Q: Which surface of the target, an mRNA interferase from Bacillota, does this 93-residue minibinder cover?
Target: MLRNNWSYRRGDIYLADLGEHRGHIQGGIRPVINIQNNSGSFFGPTLIVVPLTTELKKLKQPTHYVLNKQHGLNEPSMSVAEQIVTINKGQIIKYLGRTSQKHMQRIDESIRASLHLDPEDPFPIPECVEFP
Starting binder: DPDEALQKLKEKAQNRLGRVLNKLLREARRKGKSRRKIYRIVRSFFEQLDKYDREMEDYVEEHEEDFDEERALRLHNRLARKYIRRLRRRARQ

Predicted structure:
């Protein structure tokens, strides 16, 4: 349970209730990482978050990053930067910890890829695999 | 184990600086300081926490094989005092 004067901060990991699954949109109670700037997180009623999943699929996508050895997560979890979502602070169940500096750097890269914030297209060009 | 100790110290620092922040904000509001001044104090708070986190993470990474919780706690106290002083100084400006 968060304290009344808790200061929400970019990089915090929370357990949050995202509501029901809607098609391919992640739902349910799951860890999320706050990626909102600190001023918005401090003063506003909402957070902008990236959900985590333990379903480690499509690991080569530049929008996905697996957090290994992250305190507060019981097992390896994958951030899914293409599913950035706004939540109300009331959806937060508890604080789990903070992303490490190294993890947050990688997550930032995946966000840039998801939102095409760098000039180059982050997705690899498909390679042709031939059988003899 | 070092990662668990690091996380606990980071939480301790955030709580400690957070109490200082809350006092500074109450004083600033009581004195009628501008919204711009309030924003600067809050921004400084997060800047000091980010610097604290970076230094503690660097320390733990450097001493992963010979990690000592007592030395980490001493560093934590020194850094928390340092960044509380900076936060208070920035609030006065």
């Amino acid at each position: 349970m968060l304290r009344n004067n808790w200061s929400y901060r970019r990089g915090d990991i929370y357990l949050a209730d995202l509501g029901e699954h809607r098609g391919h949109i992640q739902g349910g109670i799951r860890p999320v990482i706050n990626i909102q700037n600190n001023s918005g997180s401090f003063f506003g009623p909402t957070l902008i978050v990236v959900p985590l999943t333990t379903e480690l699929k499509k690991l080569k996508q530049p929008t996905h990053y697996v957090l290994n050895k992250q305190h507060g997560l019981n097992e390896p979890s994958m951030s899914v930067a293409e599913q950035i979502v706004t939540i109300n602070k009331g959806q937060i169940i508890k604080y789990l910890g903070r992303t490490s500096q190294k993890h947050m750097q990688r997550i930032d890269e995946s966000i840039r890829a998801s939102l095409h914030l760098d000039p180059e297209d982050p997705f690899p060009i498909p390679e042709c695999v031939e059988f003899p | 184990d070092p990662d668990e100790a690091l996380q606990k110290l980071k939480e301790k620092a955030q709580n400690r600086l957070g109490r200082v922040l809350n006092k500074l904000l109450r004083e600033a509001r009581r004195k009628g300081k501008s919204r711009r001044k309030i924003y600067r104090i809050v921004r400084s708070f997060f800047e000091q926490l980010d610097k604290y986190d970076r230094e503690m993470e660097d320390y733990v990474e450097e001493h992963e094989e010979d990690f000592d919780e007592e030395r980490a706690l001493r560093l934590h106290n020194r850094l928390a005092r340092k960044y509380i002083r900076r936060l208070r100084r920035r609030a006065r400006q």

A: The binder's first two helices lie across the target's N-terminal loop (R3 to R9), a helix bearing F42 and F43, and a stretch from Y95 to K102, with H71 nearby. The surface mixes aromatic rings with positive charges. All structures and binding outcomes here come from computation, not from experiment.

Q: The first trial pairs F46W with D53T in the binder's second helix. What is the expected effect on binding?

A: It is expected to diminish greatly. F46 rests against the target's S7, R9, N38 and F42, while D53 forms salt bridges with R9 and R98. The variant cannot be placed reliably on the target. Extra bulk, lost charge or both could be responsible. The starting sequence remains the working design.

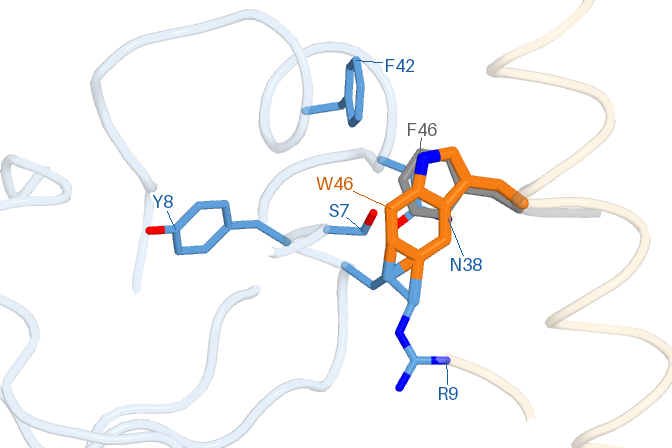
F46W near the target's S7, R9, N38 and F42, with the old side chain gray, the new one orange and target residues blue. Here and below, any dashes link polar atoms that lie close in one sampled model; a bond that most other predictions lack is treated as absent in the text.

Q: After N22Y, in the first helix, does binding go down?

A: No, predicted binding stays about level. N22 only grazes the target's N5, whereas tyrosine lies against N5 and F42. The added contact brings no clear benefit, and the mutation is not kept.

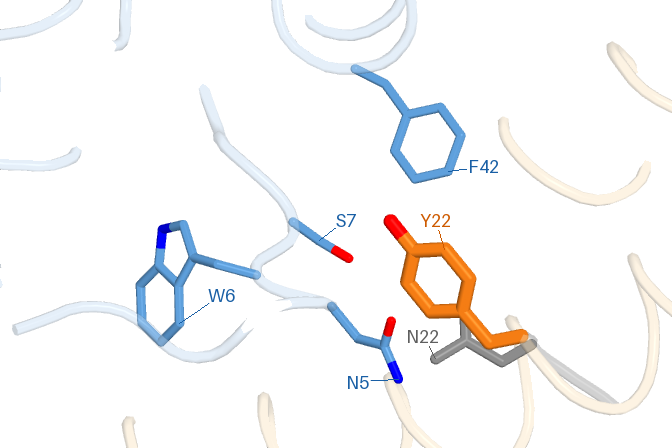
N22Y beside the target's N5, W6 and F42.

Q: Is V42K, in the second helix, a gain or a loss?

A: A large predicted loss. The binder's V42 nestles against the target's F42 and F43, and with lysine no dependable complex emerges. Pressing a charge against these nonpolar rings is probably costly. Valine stays.

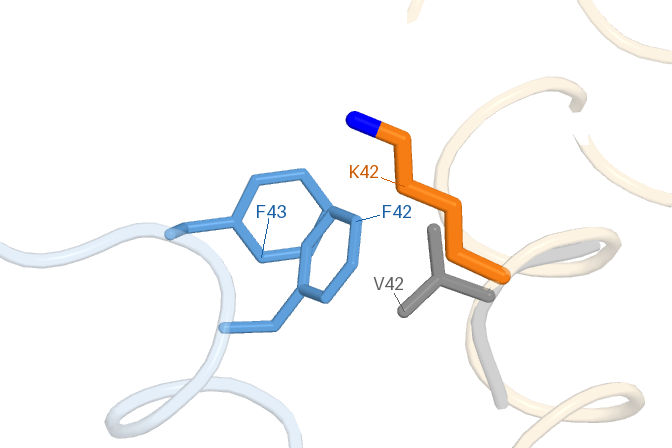
V42K at the target's F42 and F43.

Q: Do K10Y and Q14I, together in the first helix, reduce binding?

A: No, they increase it in the prediction. K10 hardly reaches the target's T99, while Y10 leans on R98, a favorable kind of pairing between ring and arginine. I14 keeps glutamine's contact with the target's W6 but gives up its hydrogen bond to the S7 backbone. The binder's L21 and F45 also meet W6, with F45 leaving S7. Neither mutation can be credited alone, and both enter the working design.

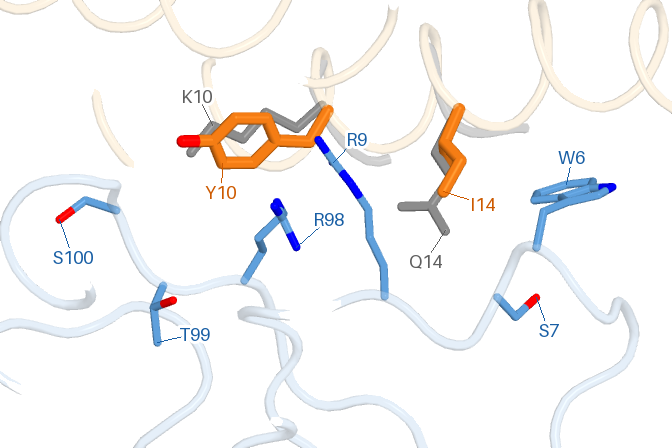
K10Y and Q14I among the target's W6, S7, R98 and T99.

Q: Does N22Y hurt binding in this new background?

A: Yes, modelled binding suffers. Asparagine skims the target's N4 and W6; tyrosine settles on N5. Some contacts appear elsewhere, but the binder's L21 and F45 lose W6, and its R54 loses Q101. The larger ring may shift how the loop sits against the binder. N22 is retained.

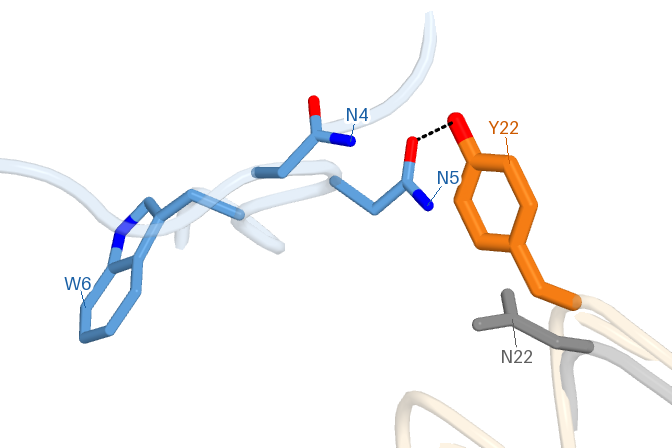
N22Y next to the target's N4, N5 and W6.

Q: What should N15R, in the first helix, do to binding?

A: It is expected to weaken it sharply. N15 lies against the target's W6, whereas arginine ends up against R3. Repulsion between the positive charges is a likely cause, and the binder's L21 and F45 again come away from W6. The mutation is discarded.

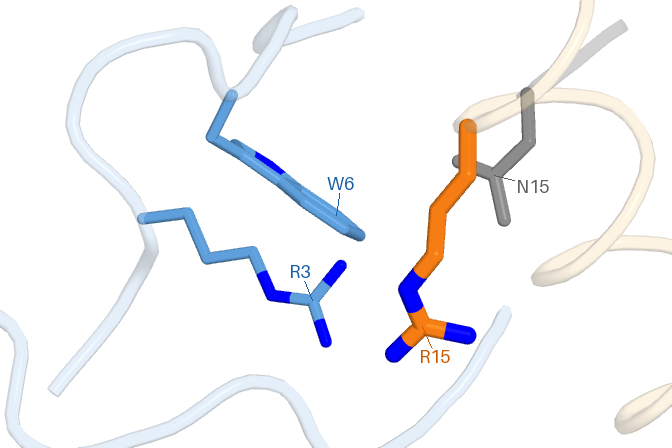
N15R with the target's R3 and W6.

Q: With E4I, near the start of the first helix, does binding drop?

A: Yes, the prediction drops a long way. E4 scarcely touches the target's H71 in the working design, and isoleucine makes fuller contact. The binder's L21 and F45 lose W6, while its N15 gains a hydrogen bond to R3. These contacts do not readily explain so large a fall. E4 stays.

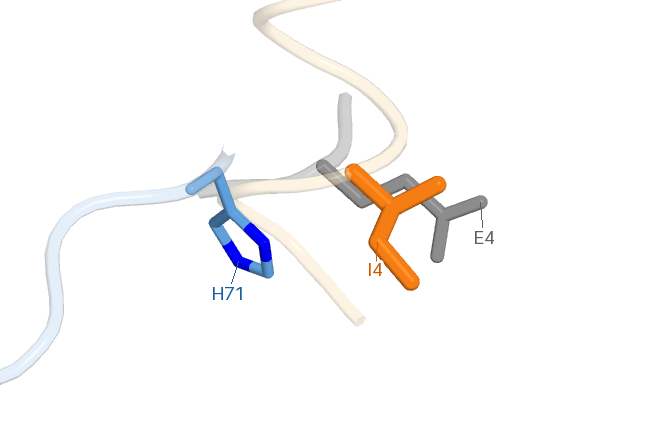
E4I beside the target's H71.

Q: Is I14E a gain or a loss?

A: A computed gain. Isoleucine touches just the target's W6. Glutamate keeps that contact, forms a salt bridge and a backbone hydrogen bond with R3, and hydrogen bonds to both the side chain and backbone of S7. The binder's N15 and N22 also pick up hydrogen bonds to this loop. That polar network seems to outweigh the packing lost by the binder's L21 and F45 on W6 and by its I38 on F43. E14 joins the working design.

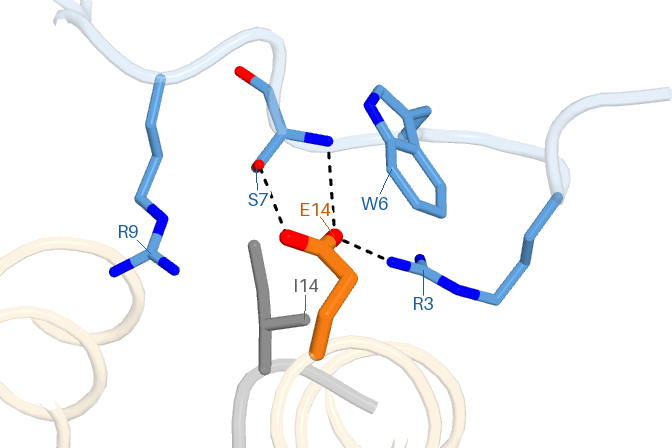
I14E amid the target's R3, W6 and S7.

Q: With E14 present, does N22Y reduce binding?

A: Yes, it reduces predicted binding. N22 now hydrogen bonds to the target's N5 and the backbone of N4. Tyrosine replaces those bonds with packing on N5 and F42, and the binder's E14 loses part of its hold on R3. Despite extra contact with the target's phenylalanines, tyrosine helps in none of the backgrounds tried, which suggests that a small polar residue suits this spot. Asparagine remains.

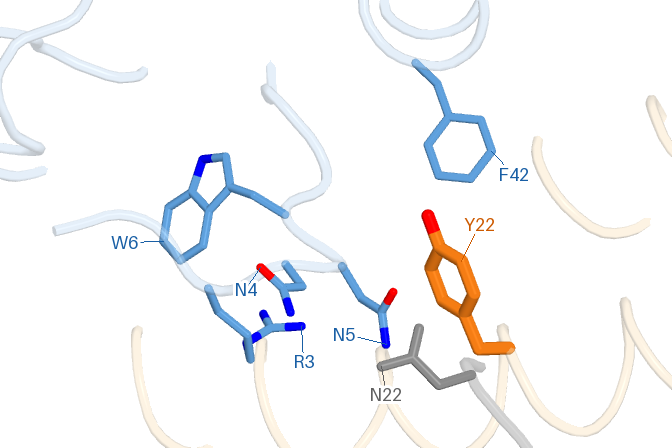
N22Y near the target's R3, N4, N5 and F42.

Q: Does Y39R, in the second helix, hurt binding?

A: No, it is predicted to help. Tyrosine and arginine both lie against the target's F43, and the binder's E14 gains packing on S7. Arginine can offer a ring both its long aliphatic stem and its positive charge, which may be the advantage, though the contacts change too little to settle it. R39 is carried forward.

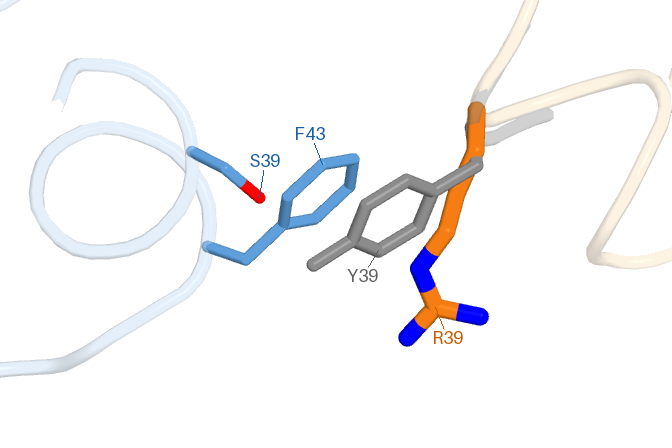
Y39R by the target's S39 and F43.

Q: What effect is expected from E14D together with L25Y, both in the first helix?

A: Much weaker binding is expected. D14 keeps the salt bridge to the target's R3 and the contact with W6, but loses glutamate's hydrogen bonds to R3 and S7. Position 25 goes from brushing the target's N5 to brushing F43, and the binder's E11 leaves Y95. Aspartate may be too short to span the loop, but the tyrosine could share the blame. Neither is kept.

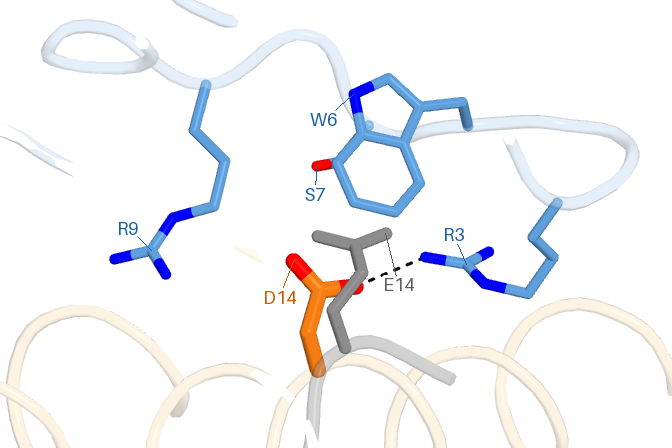
E14D facing the target's R3, W6 and S7.

Q: After E4R plus D53P, does binding decline?

A: Yes, steeply, in the prediction. E4 sits on the target's H71 and D53 pairs with R9 and R98; the variant has no trustworthy bound arrangement. Proline removes the acid and tends to disrupt a helix, making it a plausible culprit, although its effect cannot be separated from that of E4R. The working design is unchanged.

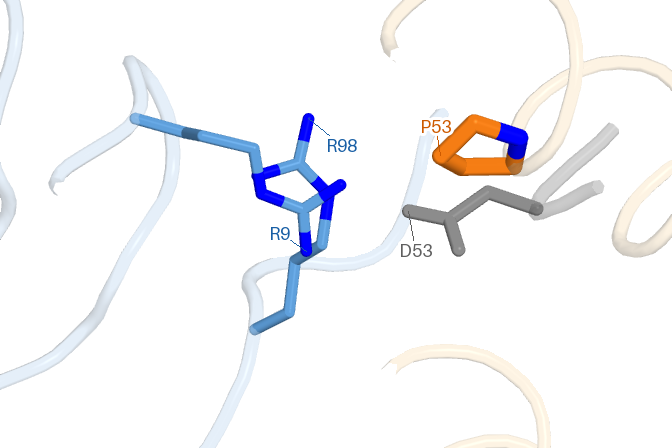
D53P opposite the target's R9 and R98.

Q: Is L21G, in the first helix, a gain or a loss?

A: A heavy predicted loss. Leucine covers the target's F42, while glycine makes no lasting contact. Further along, the binder's Q7 and Y10 let go of R98, and its E11 of Y95. Losing a hydrophobic side chain and making the helix more flexible may together loosen this whole segment. L21 stays.

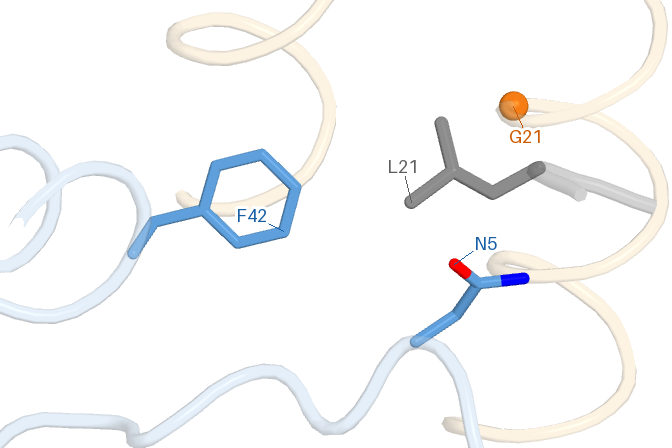
L21G near the target's N5 and F42.

Q: Does N15T reduce binding?

A: Yes, computed binding falls. N15 hydrogen bonds to the target's R3, which threonine hardly touches. The neighboring binder residue E14 also loses its packing and backbone hydrogen bond with R3. Taken with N15R, this suggests that the position needs to accept a hydrogen bond from R3 and have the reach to do so. Asparagine is kept.

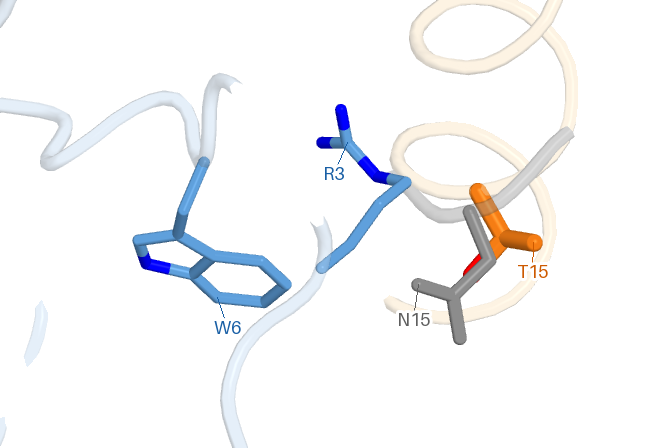
N15T alongside the target's R3 and W6.

Q: Does R39D hurt binding?

A: Yes, predicted binding suffers badly. Arginine lies on the target's F43, but aspartate makes only glancing contact, and the binder's E14 loses its packing on S7. Tyrosine and arginine can both cover the ring, so a short, negative side chain is probably a poor match. R39 remains.

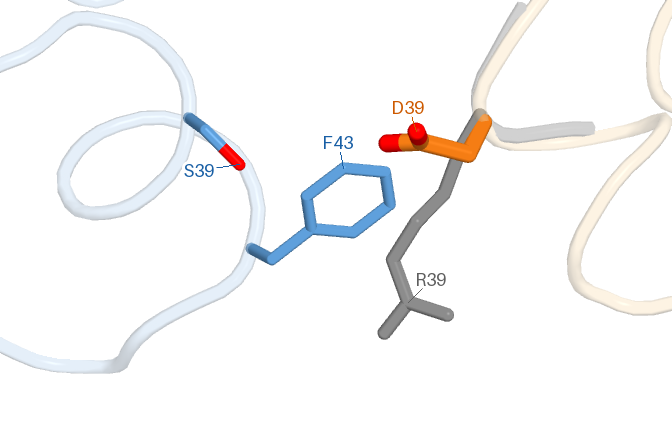
R39D with the target's S39 and F43.

Q: What is the expected effect of L49D, in the second helix?

A: Binding is expected to diminish greatly. L49 rests on the target's R9 and hydrogen bonds to it through its own backbone. Aspartate trades those contacts for salt bridges to R9 and R98. Elsewhere some contacts form, but the binder's E4 loses H71, its Q7 loses the hydrogen bond to R98, and its E14 stops packing on R3. The new charge pairs apparently cannot replace leucine's nonpolar fit, and the mutation is dropped.

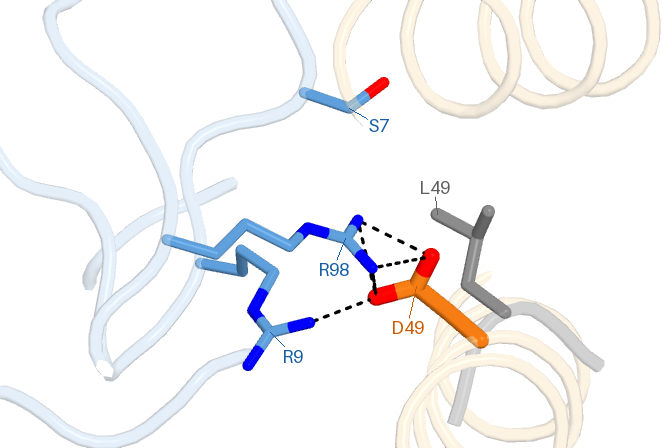
L49D near the target's S7, R9 and R98.

Q: Which design comes out best overall?

A: The one carrying K10Y, Q14E (reached by way of isoleucine) and Y39R. It is predicted to bind far better than the start, with a confidently modelled interface.
Final binder: DPDEALQKLYEKAENRLGRVLNKLLREARRKGKSRRKIRRIVRSFFEQLDKYDREMEDYVEEHEEDFDEERALRLHNRLARKYIRRLRRRARQ

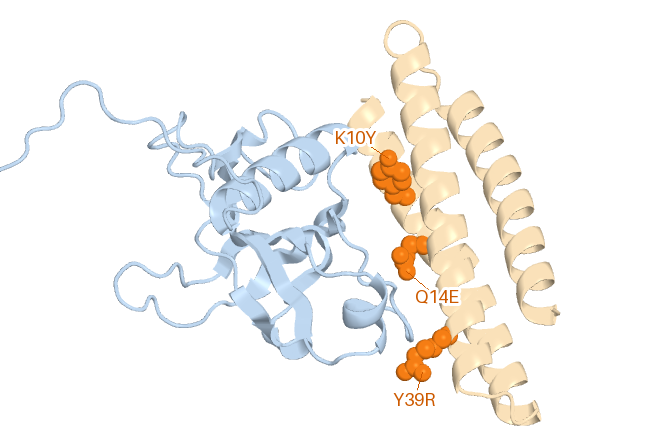
The whole final complex, with the target pale blue, the binder pale orange and side chains that differ from the start as orange spheres.

Q: What does this target want from a binder?

A: At the target's N-terminal loop, the predictions favor polar partners with the right reach: glutamate at binder position 14 for R3 and S7, asparagine at 15 for R3, and asparagine at 22 for N4 and N5. Over the target's F42 and F43, they favor hydrophobic side chains at 21 and 42, with arginine at 39 lying on F43.

Around the target's R9 and R98, the best design combines the binder's Y10, F46 and L49 with an acid, D53, although positions 10, 46 and 53 are only tested in paired mutations. The binder's E4, Q7, E11 and E57 complete the interface at the target's H71, R98, Y95 and Q101.

The predictions argue against a positive charge at binder position 15 or 42, aspartate at 39 or 49, glycine at 21, isoleucine at 4, threonine at 15 and tyrosine at 22. An added contact or salt bridge is no guarantee of better predicted binding, especially when it displaces a side chain that already fits.